The target is the CFEM domain of the GPI-anchored hemophore ARB_01017 from Arthroderma benhamiae.

Target sequence: QGVSELPKCAQDCASKGFPSSCGADVKCVCTSNSFLDAITCCVATTCTAEEQKKTIQFAKGICGGVGVNVPDSAVCPTGGSSSSGSASST

Starting antibody Fv, numbered sequentially along each chain: VH: QVELVQSGAEVKKPGESLKISCKGSGYTNPFYRMGWVRQAPGKGLEWMGEILLAFDLIEYSPSFQGQVTISADKSISTAYLQWSSLKASDTAMYYCARLPGPGEPEDYWGQGTLVTVSS VL: DIALTQPASVSGSPGQSITISCTGTSSDIGDDDYVSWYQQHPGKAPKLMIYEDSKRPSGVSNRFSGSKSGNTASLTISGLQAEDEADYYCSSRASDTGYVVFGGGTKLTVL

The predicted pose of the binder on its target:
């Protein structure tokens, strides 16, 4: 049902790192930091801005239903990995 | 309410292909898994594998890896079990099922599809 | 492909209690693995009797109880009735992989 609203690129990203040990437990999936980091980076680099927005809206709907807050943007935690180390500033 | 309805019985010859289906309703959890369970005549239950329909994430029992193909069409809430070349030993009842586990404390079974493979 | 060991048959008289065992390795039946029990009458799909080791689904009689100790799960049926005559299967879903295995099945005869 709600999954049909998820863009295909995000579906592909989710399948690569899905936490199978969670089974169908929505809260377990929504709180898996390793999965969330992996899918966030995959979506940020392979999906369009529109697809990213739809993915975030989908995630908020699903995870919000079990009390998990989802960020408004897809920022890859290692997104600075290709940039030089001189980017840090106060 | 979840309900699983399977395609009808099949009578086939060795070497023929076959695709059987399981149509579900009531997909309220996006992480639903649809499983396939084989039961040869007079024998026990064997888990063949499962598909997480939303992402086409498929897990096969090692015993069935490479022997069958599990797939789905989520637009019509249907999972499939497919053989490219049937053997007489594939004669069995095939159930689709949502089996209990984390996040799914209940089960649901289709009515079964009897597949008979004989010359 | 049998991963869990059950007795081939058990029998009891009406009103008695019986227990069916289900034994696996520590990876198949351990602390974090979910054991289920199914009842199957001839020509019918299996029916869930016990899930998560010891819980009963709605509509299942409290005559059915499940337990797990070490690598062995047990289904106990008290107050045996003729309708309890069926095949019984244990099943384990591994919490780390999600894979499912079934026991070989036990034929219960009510004498």
């Amino acid at each position: 049902q709600g999954v049909s609203e998820l863009p295909k690129c995000a579906q592909d990203c989710a399948s690569k790192g899905f936490p199978s040990s969670c089974g169908a437990d929505v809260k377990c999936v929504c709180t898996s930091n390793s999965f969330l980091d992996a899918i966030t980076c995959c979506v940020a680099t392979t999906c369009t801005a529109e697809e990213q927005k739809k993915t975030i809206q989908f995630a908020k709907g699903i995870c919000g239903g079990v009390g998990v807050n989802v960020p408004d943007s897809a920022v890859c935690p290692t997104g600075g990995s290709s940039s030089s180390g001189s980017a840090s500033s106060t | 309410q979840v309900e699983l309805v399977q395609s009808g019985a099949e009578v086939k010859k060795p070497g023929e292909s076959l695709k059987i289906s399981c149509k579900g309703s009531g997909y309220t959890n996006p992480f639903y898994r649809m499983g396939w369970v084989r039961q040869a005549p007079g024998k026990g239950l064997e888990w063949m594998g499962e598909i997480l329909l939303a992402f086409d994430l498929i897990e096969y029992s090692p015993s069935f890896q490479g022997q069958v193909t599990i797939s789905a069409d989520k637009s019509i809430s249907t999972a499939y079990l497919q053989w490219s070349s049937l053997k007489a030993s594939d004669t069995a009842m095939y159930y689709c099922a949502r089996l209990p586990g984390p996040g799914e404390p209940e089960d649901y079974w289709g009515q079964g599809t009897l597949v008979t493979v004989s010359s | 492909d049998i991963a869990l060991t059950q007795p081939a048959s058990v029998s009891g008289s009406p009103g008695q209690s019986i227990t069916i065992s289900c034994t696996g390795t520590s990876s198949d039946i351990g602390d974090d693995d979910y054991v289920s029990w199914y009842q199957q009458h001839p020509g019918k799909a299996p029916k869930l009797m016990i899930y998560e080791d010891s819980k009963r689904p709605s509509g299942v009689s409290n005559r059915f109880s499940g337990s797990k100790s070490g690598n062995t799960a047990s289904l106990t049926i008290s107050g045996l009735q003729a309708e309890d005559e069926a095949d019984y299967y244990c099943s384990s879903r591994a919490s780390d992989t999600g894979y499912v295995v079934f026991g070989g099945g036990t034929k219960l005869t009510v004498l």

Every structure and outcome here is a computed prediction, with nothing measured in a lab.

## Candidate 1: VH 55

Where does swapping VH phenylalanine 55 to threonine land us relative to the starting design?

Prediction: Below it. In CDR-H2, Phe55 rests against the target's Leu6, Gln11, Ala14 and Ser15. With threonine, the binder has no reliable placement. A small polar side chain probably cannot cover this largely helical patch as the ring does, so Phe55 stays.

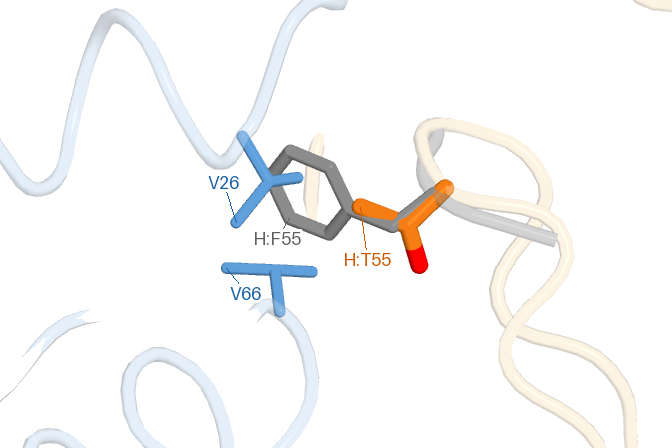
VH phenylalanine 55 to threonine, old binder overlaid on the new pose, with the old side chain gray, the new one orange and target Val26 and Val66 blue. Dashes in these pictures mark polar contacts in a single prediction; the text goes by what most predictions agree on, which may be fewer bonds.

## Candidate 2: VH 33

Is the binder improved by swapping VH arginine 33 to proline?

Prediction: It appears not; modelled binding worsens. Arg33, in CDR-H1, only grazes target Phe18, Ser20 and Gly23, yet proline leaves the pose uncertain. Such light contacts explain little, though proline may distort the local backbone.

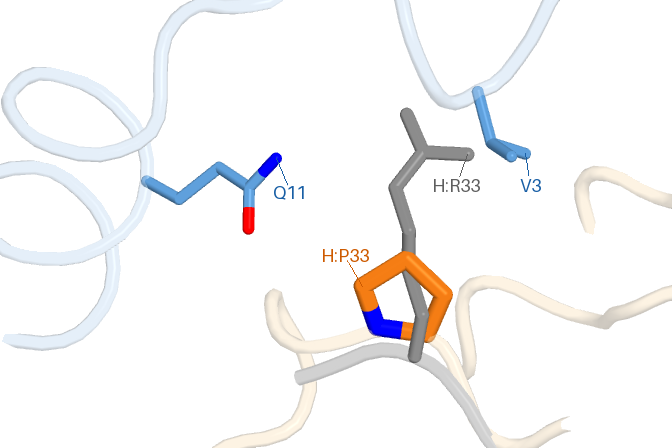
VH arginine 33 to proline, old binder overlaid on the new pose, with target Val3 and Gln11.

## Candidate 3: VH 54, 102 and 104

With VH alanine 54 to leucine, proline 102 to arginine and glutamate 104 to aspartate, does the binder hold the target more tightly?

Prediction: No, it is expected to hold less tightly. Beforehand, Ala54 in CDR-H2 touches target Val3. In CDR-H3, Pro102 lies against target Cys22 and forms a backbone hydrogen bond with target Ala24, which VH Glu104 skims. The new complex is too uncertain to blame any one swap.

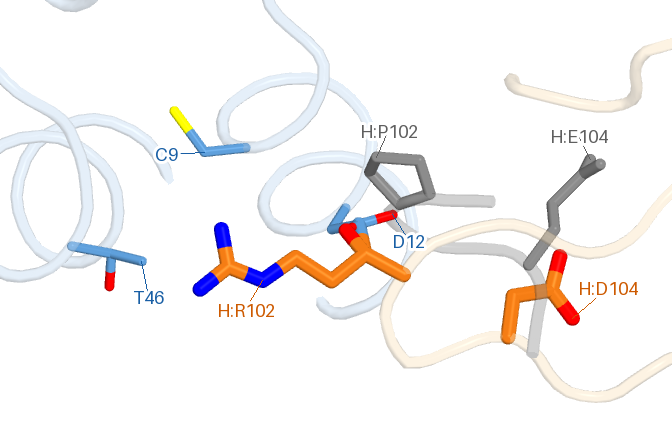
VH proline 102 to arginine and glutamate 104 to aspartate, old binder overlaid on the new pose, with target Cys9, Asp12 and Thr46.

## Candidate 4: VH 33, 102 and 104

Does it help or harm to combine VH arginine 33 to histidine, proline 102 to arginine and glutamate 104 to aspartate?

Prediction: It harms. All three original residues lie near the target's Cys22 to Ala24 stretch, and no dependable pose emerges without them. The two CDR-H3 swaps shared with candidate 3 are suspects, but neither is tested alone.

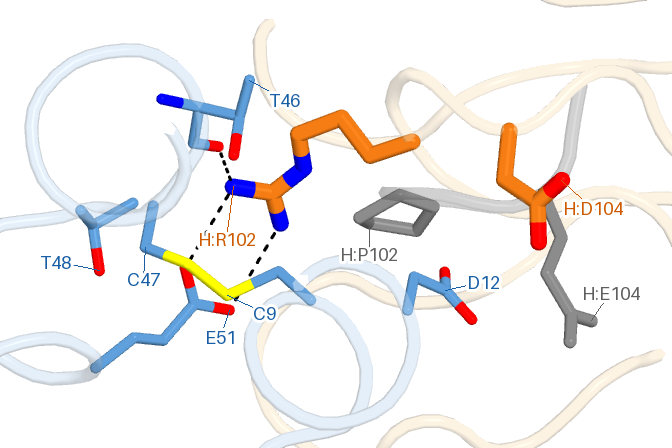
VH proline 102 to arginine and glutamate 104 to aspartate, old binder overlaid on the new pose, with target Cys9, Asp12, Thr46 and Glu51.

## Candidate 5: VH 30

Could swapping VH proline 30 to methionine cost the binder some grip?

Prediction: Yes, the modelled grip loosens. Pro30 sits against target Val3 and Ile62, whereas the methionine variant finds no convincing position. Both residues are nonpolar, so proline's compact, rigid shape may be what suits CDR-H1. We keep the starting design.

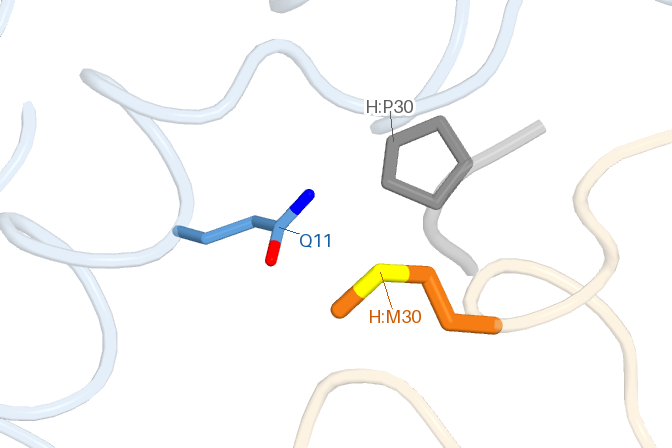
VH proline 30 to methionine, old binder overlaid on the new pose, with target Gln11.

## Candidate 6: VH 54 and 57

Where does a candidate with VH alanine 54 to leucine and leucine 57 to lysine land relative to the best design so far?

Prediction: Far above it. In CDR-H2, Leu54 reaches target Phe58, where alanine met Val3. Lys57 keeps leucine's contact with target Phe18, plausibly through its long hydrocarbon stem.

Elsewhere, VH Pro30 trades target Val3 for Val26, VH Arg33 gains a hydrogen bond to the backbone of target Gly23, and VH Glu59 loses its bond to target Ser20. The gain may reflect this wider settling of the interface. Both swaps carry forward.

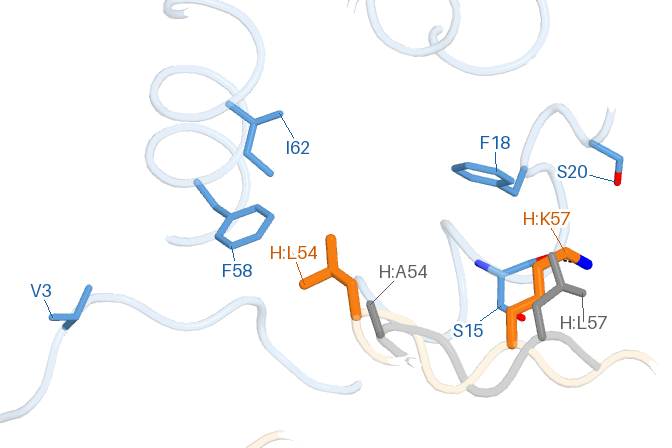
VH alanine 54 to leucine and leucine 57 to lysine, with target Val3, Ser15, Phe18 and Phe58.

## Candidate 7: VH 101 and 102, VL 95

Is the binder improved by VH glycine 101 to threonine, VH proline 102 to arginine and VL serine 95 to aspartate?

Prediction: It appears so. Thr101 meets target Gly23, where glycine had no stable partner. Arg102 retains proline's contacts and adds target Cys28 and Asp25, engaging the latter through both a backbone hydrogen bond and a salt bridge. In CDR-L3, Asp95 firms up a faint contact with target Ser21.

Pairing opposite charges makes chemical sense, but the three swaps share the credit, and all are kept. Arg102 also appears in candidates 3 and 4, so a swap from a losing combination can still belong to a winning one.

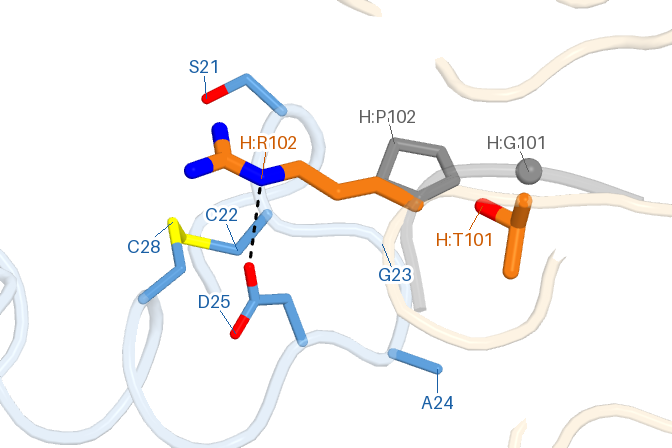
VH glycine 101 to threonine and proline 102 to arginine, with target Ser21 through Asp25 and Cys28.

## Candidate 8: VH 54 and 102, VL 95

Does binding tighten if we return VH leucine 54 to alanine, VH arginine 102 to proline and VL aspartate 95 to serine?

Prediction: No, it is computed to be slightly weaker. Ala54 gives up target Val3 and Phe58, and Ser95 only brushes target Ser20 and Ser21. Pro102 loses the salt bridge and target Cys28 but keeps the backbone bonds. Those bonds, and a new salt bridge from VH Asp56 to target Lys8, may cushion the loss.

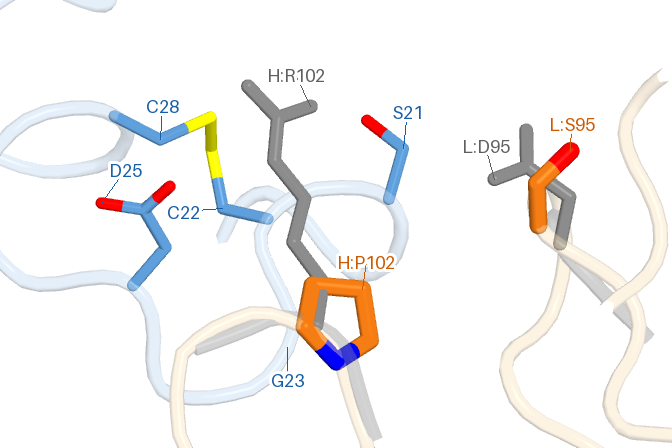
VH arginine 102 to proline and VL aspartate 95 to serine, with target Ser21, Cys22, Asp25 and Cys28.

## Candidate 9: VH 57 and 101

Does returning VH lysine 57 to leucine and threonine 101 to glycine help or harm?

Prediction: It harms greatly. In the best design so far, Lys57 donates a hydrogen bond to the backbone of target Ser15, which leucine's side chain cannot do. Gly101 loses hold of target Gly23. The bonds from VH Arg33 to that glycine and from VH Arg102 to the backbone of target Asp25 also disappear. This pair seems to matter more than the trio reverted in candidate 8.

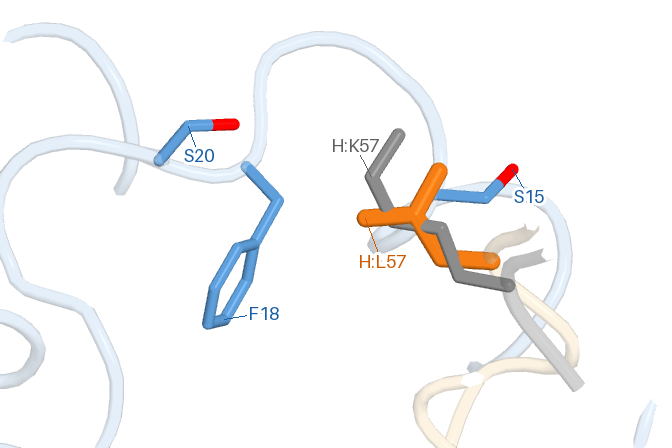
VH lysine 57 to leucine, with target Ser15, Phe18 and Ser20.

## Candidate 10: VH 33 and 102, VL 96

Could VH arginine 33 to valine, VH arginine 102 to isoleucine and VL aspartate 96 to threonine cost some grip?

Prediction: Yes, the expected grip loosens sharply. The binder adopts a different pose, with Ile102 against target Glu5, Pro7 and Lys54. Val33 and Thr96 merely skim the target's N-terminal end. Since Asp96 had only a faint contact with target Ser20, losing the arginines that engage target Gly23 and Asp25 is the likelier cause.

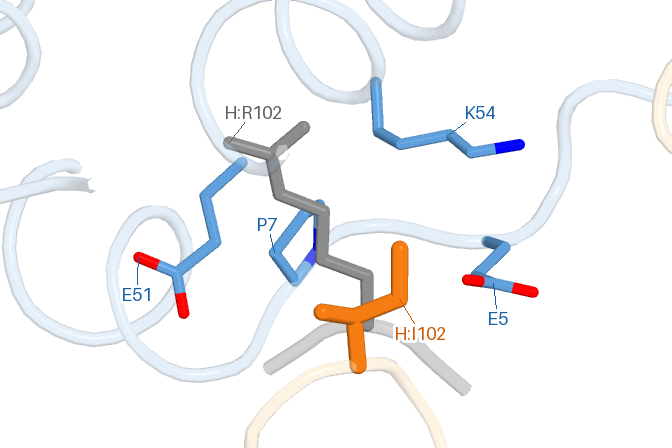
VH arginine 102 to isoleucine, old binder overlaid on the new pose, with target Glu5, Pro7, Glu51 and Lys54.

## Candidate 11: VH 55 and 103

Where do VH phenylalanine 55 to histidine and glycine 103 to tryptophan put us relative to the best design so far?

Prediction: Far below it, with no trustworthy pose. Phe55 covers target Leu6, Ala14, Ser15 and Phe18, a mostly nonpolar patch that may suit histidine poorly, echoing candidate 1. Gly103 lies just beside target Ala24 and Asp25, where tryptophan may not fit. Either swap could be responsible.

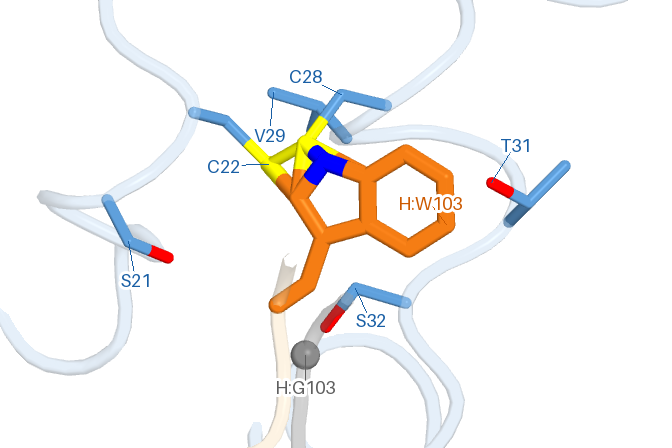
VH glycine 103 to tryptophan, old binder overlaid on the new pose, with target Ser21, Cys22, Cys28 and Val29.

## Candidate 12: VL 95, 96 and 97

Is the binder improved by VL aspartate 95 to serine, aspartate 96 to threonine and threonine 97 to serine?

Prediction: It appears not; computed binding is about the same. The modest CDR-L3 contacts with target Ser20 and Ser21 thin out, while VH Asp56 gains a salt bridge to target Lys8. This edge of the interface seems tolerant, and we stay with candidate 7.

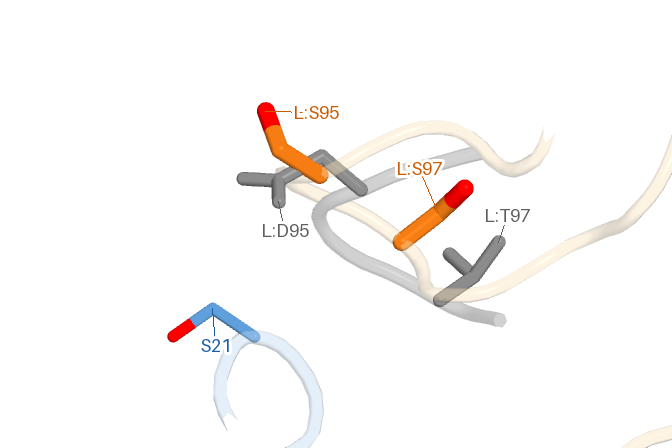
VL aspartate 95 to serine and threonine 97 to serine, with target Ser21.

## Candidate 13: VH 32 and 57

Does a candidate with VH tyrosine 32 to asparagine and lysine 57 to leucine bind more tightly than the best design so far?

Prediction: No, it is modelled to bind less tightly. Leu57 touches target Ser15 and Phe18 but lacks lysine's hydrogen bond. VH Phe31 also loses target Ile62, and VH Phe55 loses target Ser15. Like candidate 9, this points toward lysine at 57. Neither residue at VH 32 holds a lasting contact, though an indirect effect on CDR-H1 remains possible.

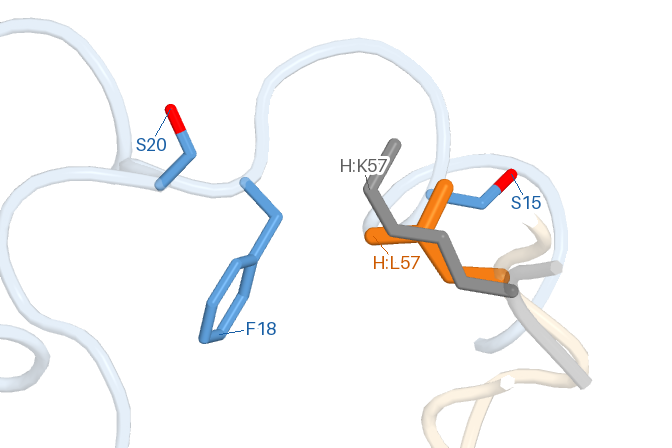
VH lysine 57 to leucine, with target Ser15, Phe18 and Ser20.

## Candidate 14: VL 95

Does swapping VL aspartate 95 to tyrosine help or harm?

Prediction: It helps slightly, and the swap is kept. Both residues rest against target Ser21, so the contacts do not explain the gain. The broader ring may simply cover that spot a little better.

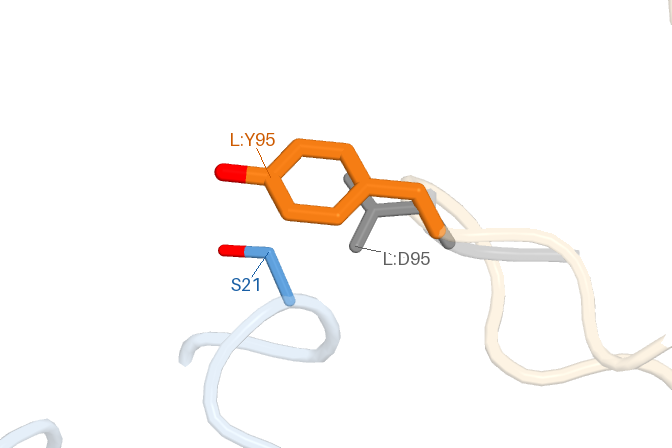
VL aspartate 95 to tyrosine, with target Ser21.

## What this target wants

Candidate 14 is the best overall, predicted to be far better than the start, with a confidently modelled interface. It carries VH Leu54, Lys57, Thr101 and Arg102, plus VL Tyr95.

Final sequence: VH: QVELVQSGAEVKKPGESLKISCKGSGYTNPFYRMGWVRQAPGKGLEWMGEILLLFDKIEYSPSFQGQVTISADKSISTAYLQWSSLKASDTAMYYCARLPTRGEPEDYWGQGTLVTVSS VL: DIALTQPASVSGSPGQSITISCTGTSSDIGDDDYVSWYQQHPGKAPKLMIYEDSKRPSGVSNRFSGSKSGNTASLTISGLQAEDEADYYCSSRAYDTGYVVFGGGTKLTVL

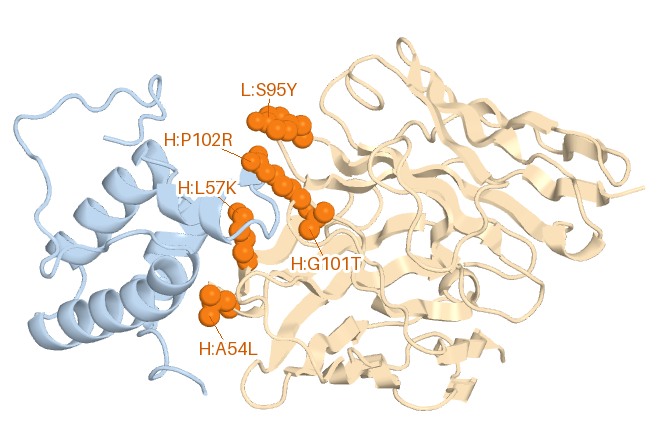
The final complex, target pale blue and binder pale orange, with side chains that differ from the start as orange spheres.

The predictions favor a nonpolar core built from VH. Phe31, Leu52 and Phe55 gather around target Phe18, compact Pro30 meets target Val26 and Ile62, and Leu54 reaches target Phe58.

Around that core, they favor hydrogen bonds to the target's backbone: VH Lys57 to Ser15, VH Arg33 to Gly23, and VH Asn29 and the main chain at VH 102 to the Ala24–Asp25 loop. Among the swaps, lysine at VH 57 together with threonine at VH 101 has the strongest support. Leucine at VH 54, a positive charge at VH 102 and tyrosine at VL 95 look like smaller refinements.

The predictions disfavor threonine at VH 55, methionine at VH 30 and proline at VH 33. They also argue against combinations that remove both interface arginines, or that pair a more polar ring at VH 55 with bulk at VH 103.